The target is the anti-sigma K factor RskA C-terminal domain-containing protein from Sphingomonas sp.

Target sequence: MLVAALGTEKPVPAVFEPATGRLRLAGSPAVAAGRVAQLWVIGGDATPHALGLLGDGDNALVLTGVDAARLVAGATLAVSDEPPGGSPQSTPTGPVVATGALRAV

Starting nanobody, numbered sequentially along the chain: QVQLQESGGGLVQSGGSLRLSCAASRNISDFNTIGWYRQAPGNQRELVASIIGGILDAYVDSVKGRFTISRDIAENTVYLQMNSLNPEDTAVYYCKGKRYGEDSPEEYWGKGTQVTVSS

Here is the predicted structure of the unmutated complex.
């Protein structure tokens, strides 16, 4: 079980179950009207890798393969504010609005 | 049009510290990503550290805990504080900025600053 708190003022809790690949967020960091929140993981290559788009309220994603393998203790989860449909690039194109480091519990 | 100018390189003994600076000719907040790459002789240029989306500081594992990236928006400058240097950190260090324009990404590179770590 890995956990992170995304952001500081009103942190969004995230929980990842390695055995199932399930990543759950209790909420979503706020983004500007007409924009979408996109979730990323950053590990030892210092490169953000997209995990999916977040909706309003609670979020659940099922990660597999390489995406699931990137979620280890010490990796950082980040959320960026992106155009509808998410970043048109392989990296964030809008501001990062929340970050949190994964840790084992 | 956009200029990035590195400074602060030099010769330092193993275990020493250096602080690199990258002065930008435009508002540093205009970059979606800004950071540092390095290139040792005979190697490809590799990412060291970057600031992504304004607040996300990212580091490759080989420098995590030893290097710190930061920025001063008022001075339009990005810094790389390098502590606990070892000879394997010897390289030319380049500042790189990337912004997304209307049509395509724009990338800007500095000319580089030499860092040499003696044993």

Every structure and every judgement of binding here comes from computation, not measurement.

The predicted verdict on A58E is sharply reduced binding. Ala58, in the binder's CDR2, rests against target Ala46, and with glutamate there the model finds no reliable way to dock the nanobody. A long, charged side chain is probably a poor fit for a close contact with a methyl group.

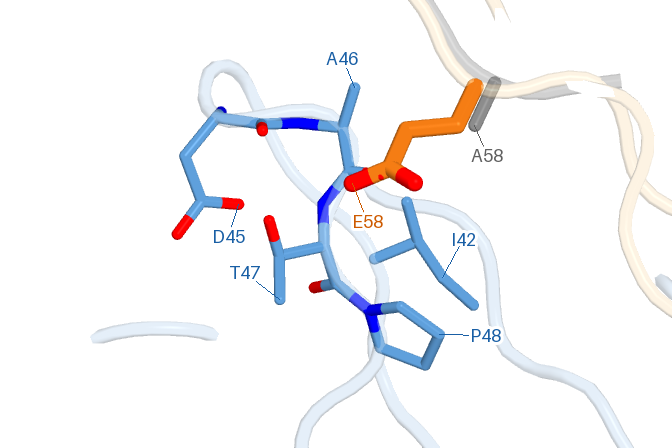
A58E overlaid on the earlier pose near target Asp45, Ala46 and Pro48, with the old side chain gray, the new one orange and target residues blue. Each close-up shows one of several predicted models, with close polar atoms joined by dashes; only those that persist from model to model count as bonds in the text.

With Y59Q present, the binder's hold on the target is expected to loosen greatly. Tyr59 in CDR2 only grazes target Gly43, Gly44 and Ala46, yet the glutamine variant has no well-defined bound position. Such light contacts do not explain the loss, so the ring may matter for the nanobody's own structure.

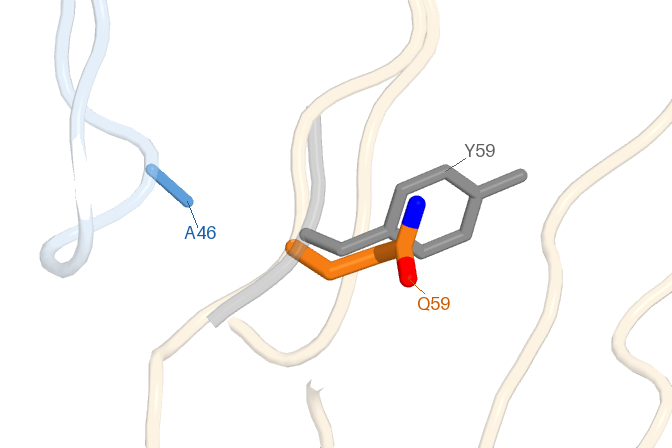
Y59Q beside target Ala46.

The Y100W variant should, by prediction, bind far less tightly than the current lead. Tyr100 in CDR3 lies against Gln89 and Thr93 and hydrogen-bonds to Thr91, all in one target loop. Tryptophan leaves the docking uncertain, perhaps because it is bulkier and lacks the tyrosine hydroxyl.

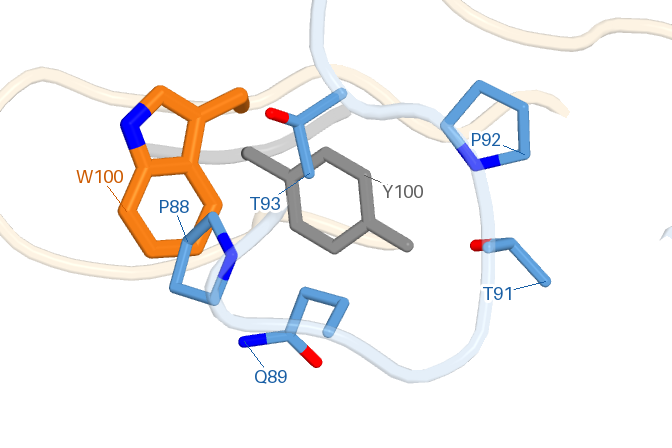
Y100W with target Gln89, Thr91, Pro92 and Thr93.

Engineered into the current lead, the I52T mutation greatly loosens modelled binding. Ile52 in CDR2 touches both Pro48 and Pro92, bridging two target loops, while threonine reaches only Pro92. Proline rings offer a nonpolar surface, which the shorter, more polar side chain likely covers less well.

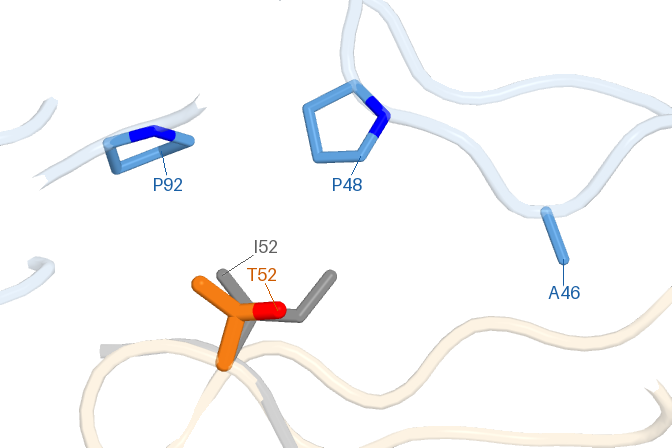
I52T with target Ala46, Pro48 and Pro92.

The prediction is that G53A weakens binding severely. Gly53 in CDR2 makes a backbone-to-backbone hydrogen bond with target Val96, and the alanine variant cannot be placed with any certainty. The two main chains may come too close for even a methyl group, or the loop may need a bend that favors glycine.

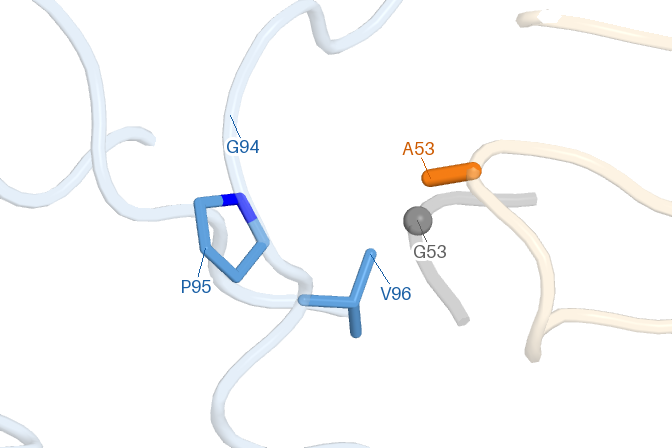
G53A with target Gly94, Pro95 and Val96.

For L56I, the computed verdict is reduced binding. Leu56 in CDR2 covers a largely hydrophobic patch formed by target Ile42, Ala78, Val96 and Thr99. Isoleucine keeps only Val96 and Thr99, and the bond from binder Gly53 to Val96 also disappears. The two side chains are isomers, so shape is the likely cause: leucine branches farther from the backbone and can spread across the patch.

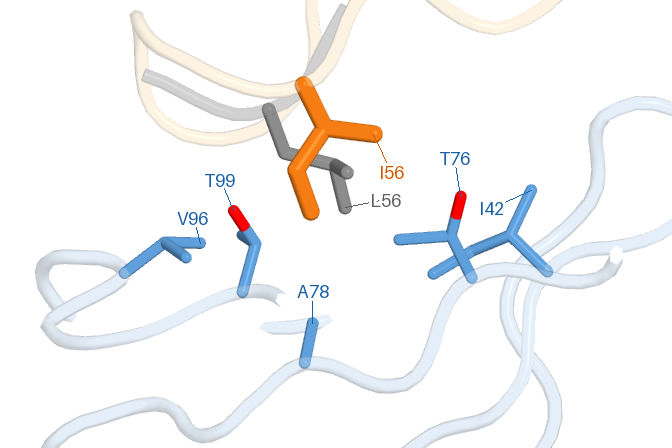
L56I with target Ile42, Ala78, Val96 and Thr99.

Once A58S is in place, the binder's hold is predicted to loosen. Serine keeps the alanine's contact with target Ala46 and adds a hydrogen bond to that residue's backbone. The new bond may not repay the cost of taking a hydroxyl out of water. Together with the heavier loss for glutamate, this suggests a site suited to something small and nonpolar.

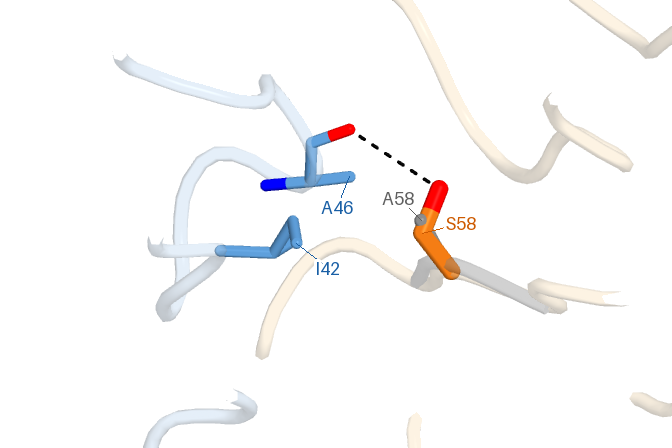
A58S with target Ile42 and Ala46.

The Y59G variant is expected to bind much less tightly than the current lead. Removing the side chain that brushes target Gly43, Gly44 and Ala46 leaves no dependable model of the complex. Glutamine and glycine both fare badly, which points to a need for the tyrosine ring, though the contacts do not show why.

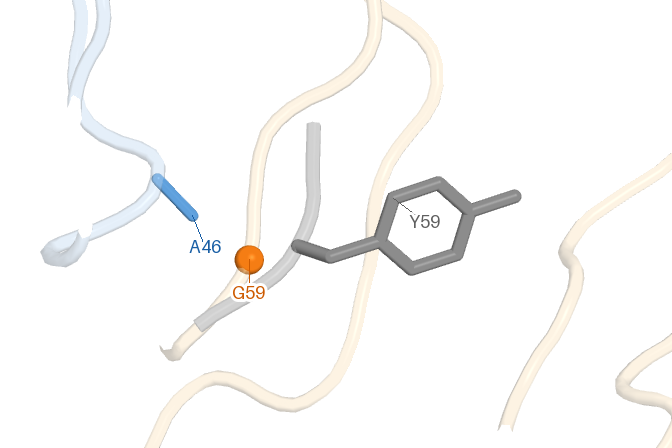
Y59G overlaid on the earlier pose, beside target Ala46.

Introduced into the current lead, G101E markedly loosens predicted binding. Gly101 in CDR3 has no stable contact with the target, and the glutamate variant docks unconvincingly. No lost contact accounts for this, but the mutation might disturb how this CDR3 presents the neighboring Tyr100.

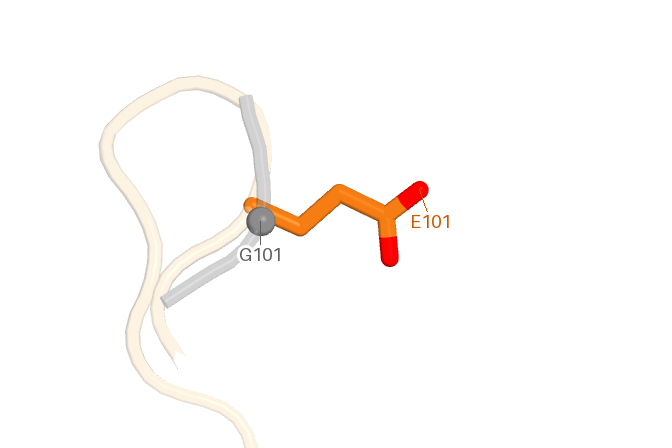
G101E, with no target residue close enough to show.

The calculation suggests that G53L weakens binding greatly. Leucine replaces the CDR2 glycine whose backbone pairs with target Val96, and no clear binding mode emerges. Since alanine also costs a great deal here, the trouble probably lies in having a side chain at all, and extra hydrophobic surface does not make up for it.

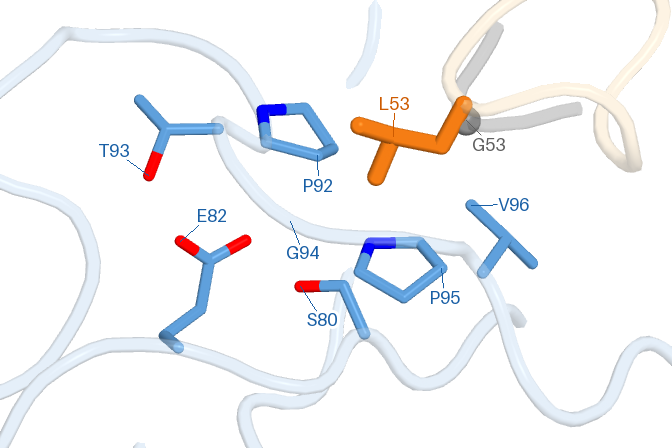
G53L overlaid on the earlier pose, with target Ser80, Glu82 and Pro92 through Val96.

The modelled verdict on D103G is much reduced binding. Asp103 is another CDR3 residue with no lasting target contact, yet glycine here leaves the complex unresolved. Any effect is probably indirect. Glycine allows many more backbone conformations, and a more flexible loop may hold binder Tyr100 less firmly in place.

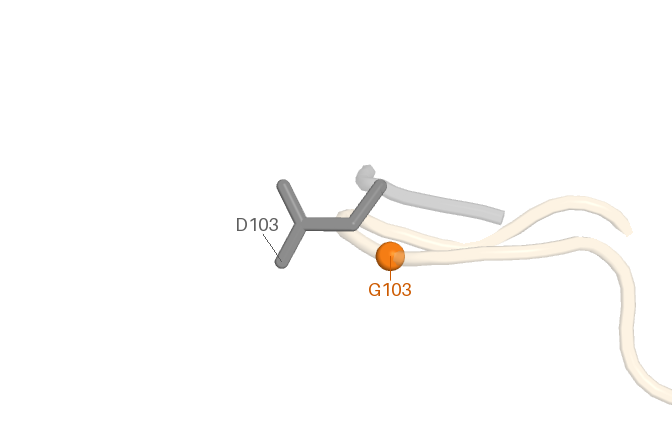
D103G overlaid on the earlier pose, with no target residue close enough to show.

With I52L present, the binder's grip is expected to slacken considerably. Leucine is as large and about as hydrophobic as the isoleucine that spans target Pro48 and Pro92, but the variant finds no convincing place on the target. Threonine keeps the branch next to the backbone and loses size, whereas leucine keeps the size and moves the branch. The site seems to need both features.

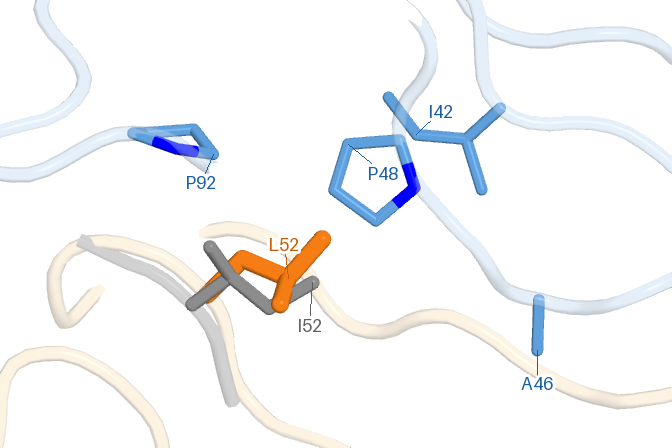
I52L with target Ile42, Ala46, Pro48 and Pro92.

The D57E/R99T/P105F variant should bind more tightly than the current lead in the model, and it takes over as the lead. Binder positions 57 in CDR2 and 99 in CDR3 make no sustained contact with the target before or after the change. At position 105, also in CDR3, phenylalanine only skims target Gln89, as proline did. The contacts therefore leave the gain unexplained. Removing a proline and a positive charge could reshape CDR3, but the three mutations arrive together and none can be credited alone. All three are carried forward.

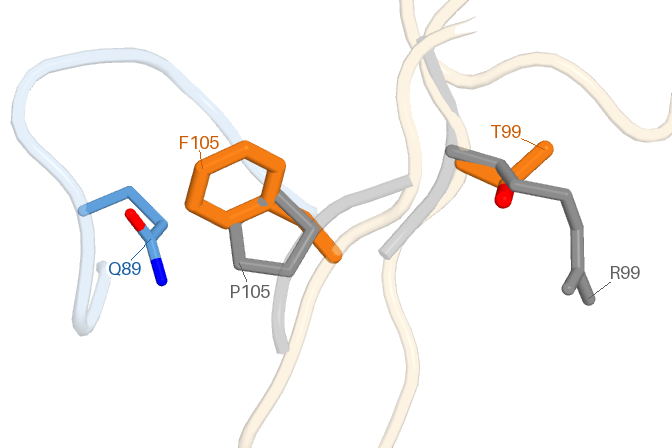
P105F and R99T from the D57E/R99T/P105F variant, with target Gln89.

Built into the current lead, the N32V mutation greatly loosens predicted binding. Asn32 in CDR1 hydrogen-bonds to the backbone of target Thr93, on the same loop that binder Tyr100 touches. Valine is similar in size but has no polar group to offer, and the variant's position on the target becomes uncertain. An exposed stretch of target backbone likely needs a polar partner here.

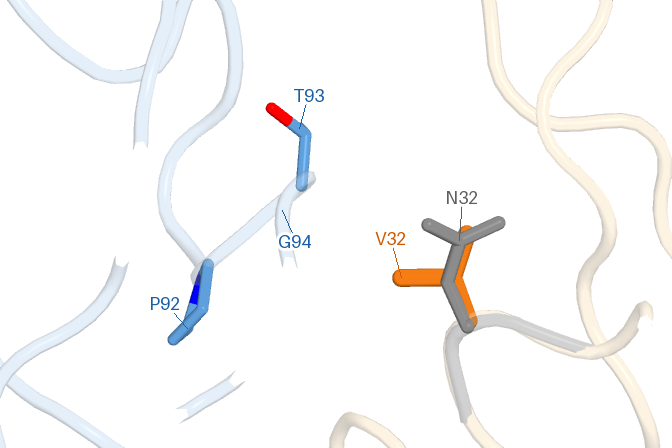
N32V overlaid on the earlier pose, with target Pro92, Thr93 and Gly94.

The prediction is that N32F/G53P/Y100P weakens binding severely. The variant alters a contact residue in each CDR and yields no trustworthy complex. Phenylalanine cannot make the side-chain bond from Asn32 to target Thr93, proline restricts the backbone that pairs with target Val96, and a second proline removes the ring lying against target Gln89 and Thr93. Each position has already proved sensitive on its own, so any or all of these mutations could be responsible.

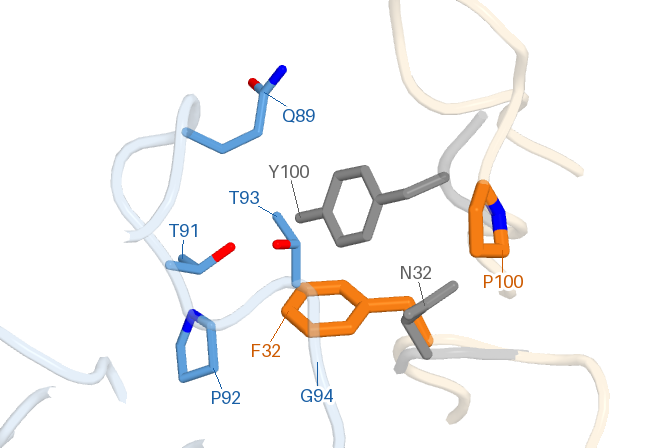
N32F and Y100P from the N32F/G53P/Y100P variant, overlaid on the earlier pose with target Gln89 and Thr91 through Gly94.

For E102D, the computed verdict is improved binding, and this variant becomes the current lead. Glu102 in CDR3 has no regular contact with the target, while the shorter aspartate settles against target Pro83. The surrounding contacts shift too. Binder Lys98 gains hydrogen bonds to target Gln89 and Thr91, and binder Tyr100 trades its packing against Gln89 and Thr93 for target Gly94. Binder Asn32 loses its bond to the Thr93 backbone. The charge is unchanged, so the benefit probably comes from the way a shorter side chain lets CDR3 sit against the target loop.

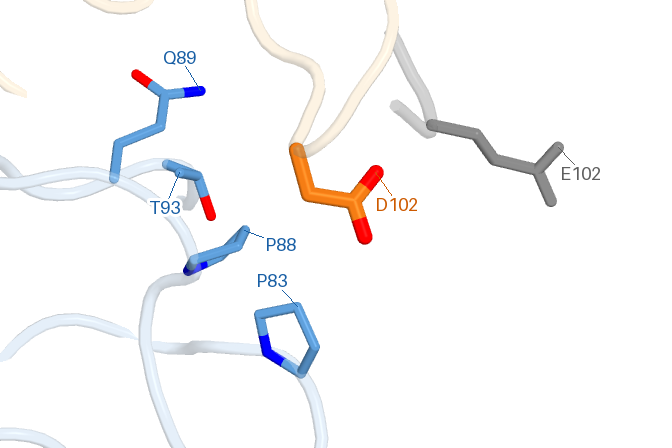
E102D with target Pro83, Pro88, Gln89 and Thr93, the old binder overlaid on the new pose.

Once I52T/L56F/G101R is in place, the binder's hold is predicted to loosen greatly. In the current lead, Ile52 bridges target Pro48 and Pro92, Leu56 lies on target Ile42, Val96 and Thr99, and the backbone of Gly101 hydrogen-bonds to target Gln89. With all three replaced, the model cannot settle on a complex. I52T was very costly by itself in the starting design and may be enough to explain this, so the variant says little about phenylalanine at 56 or arginine at 101.

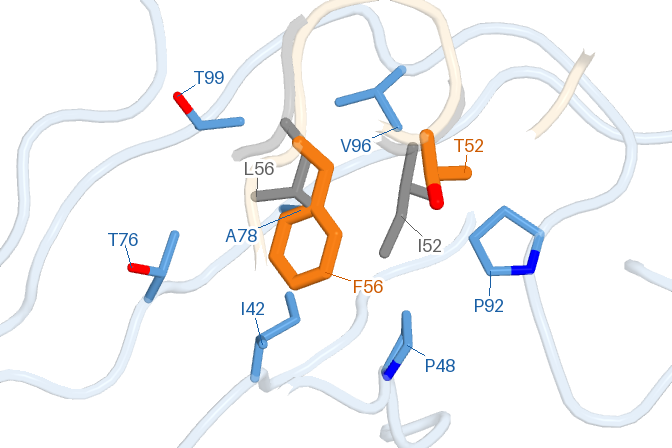
L56F and I52T from the I52T/L56F/G101R variant, overlaid on the earlier pose with target Ile42, Pro48, Ala78, Pro92, Val96 and Thr99.

The G101E variant, now made on a background carrying D57E/R99T/E102D/P105F, is expected to bind more tightly than the current lead, and it is kept. Glutamate makes no persistent target contact, and the glycine's backbone bond to target Gln89 is gone, as are the bonds from binder Lys98 to Gln89 and Thr91. In exchange, binder Tyr100 again lies against target Gln89 and Thr93, and binder Asn32 goes from packing against Thr93 back to bonding with its backbone. The same mutation was heavily penalized in the starting design. Its effect thus depends on the rest of the binder, and most plausibly acts through the conformation of CDR3.

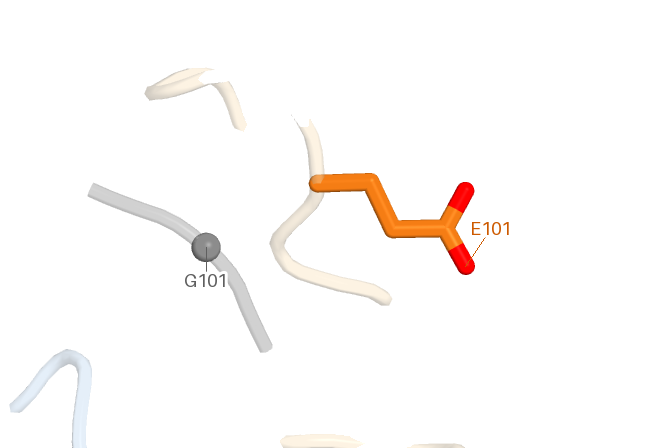
G101E in the current lead, with no target residue close enough to show.

The best design overall carries D57E/R99T/G101E/E102D/P105F and is predicted to bind far better than the starting nanobody, with a confidently modelled interface.

Final sequence: QVQLQESGGGLVQSGGSLRLSCAASRNISDFNTIGWYRQAPGNQRELVASIIGGILEAYVDSVKGRFTISRDIAENTVYLQMNSLNPEDTAVYYCKGKTYEDDSFEEYWGKGTQVTVSS

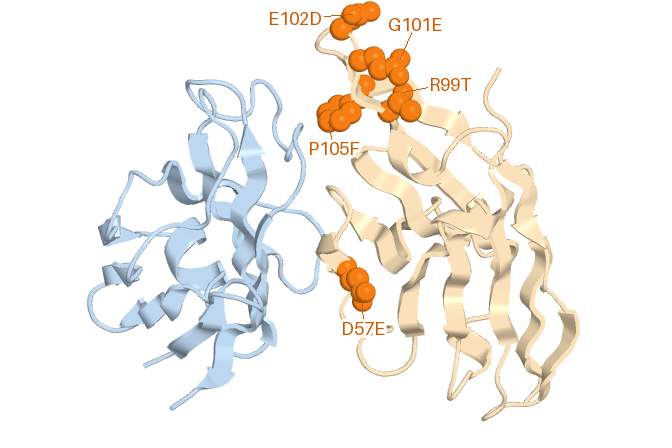
The whole final complex, with the target pale blue, the binder pale orange and side chains that differ from the start as orange spheres.

The predictions favor a binder whose CDR2 closely fits the target's nonpolar surface. That means isoleucine at 52 across target Pro48 and Pro92, leucine at 56 on target Ile42, Ala78, Val96 and Thr99, and alanine at 58 against target Ala46. Glycine is preferred at 53, where the backbone pairs with target Val96, and tyrosine at 59 despite its light contact. Binder Ile55 adds packing on target Val96 and Thr99, while framework residues Leu47 and Asp61 meet target Ala46 and Gly44, though none of these three was varied.

On the target loop from Gln89 to Thr93, the models favor a mix of hydrogen bonds and aromatic packing. In the final design, binder Asn32 bonds to the backbone of Pro92 and Thr93, Tyr100 lies against Gln89 and Thr93, Phe105 rests on Gln89, and the backbone of Asp103 bonds to Gln89.

The predictions argue against swapping isoleucine and leucine at 52 or 56, adding a side chain at 53, placing polar groups at 52 or 58, or giving up Asn32, Tyr59, Tyr100 or Asp103. The computed gains come from positions that began with little or no target contact, mostly in CDR3. There, a mutation is best judged together with its neighbors, since glutamate at 101 is favored only after other residues have changed.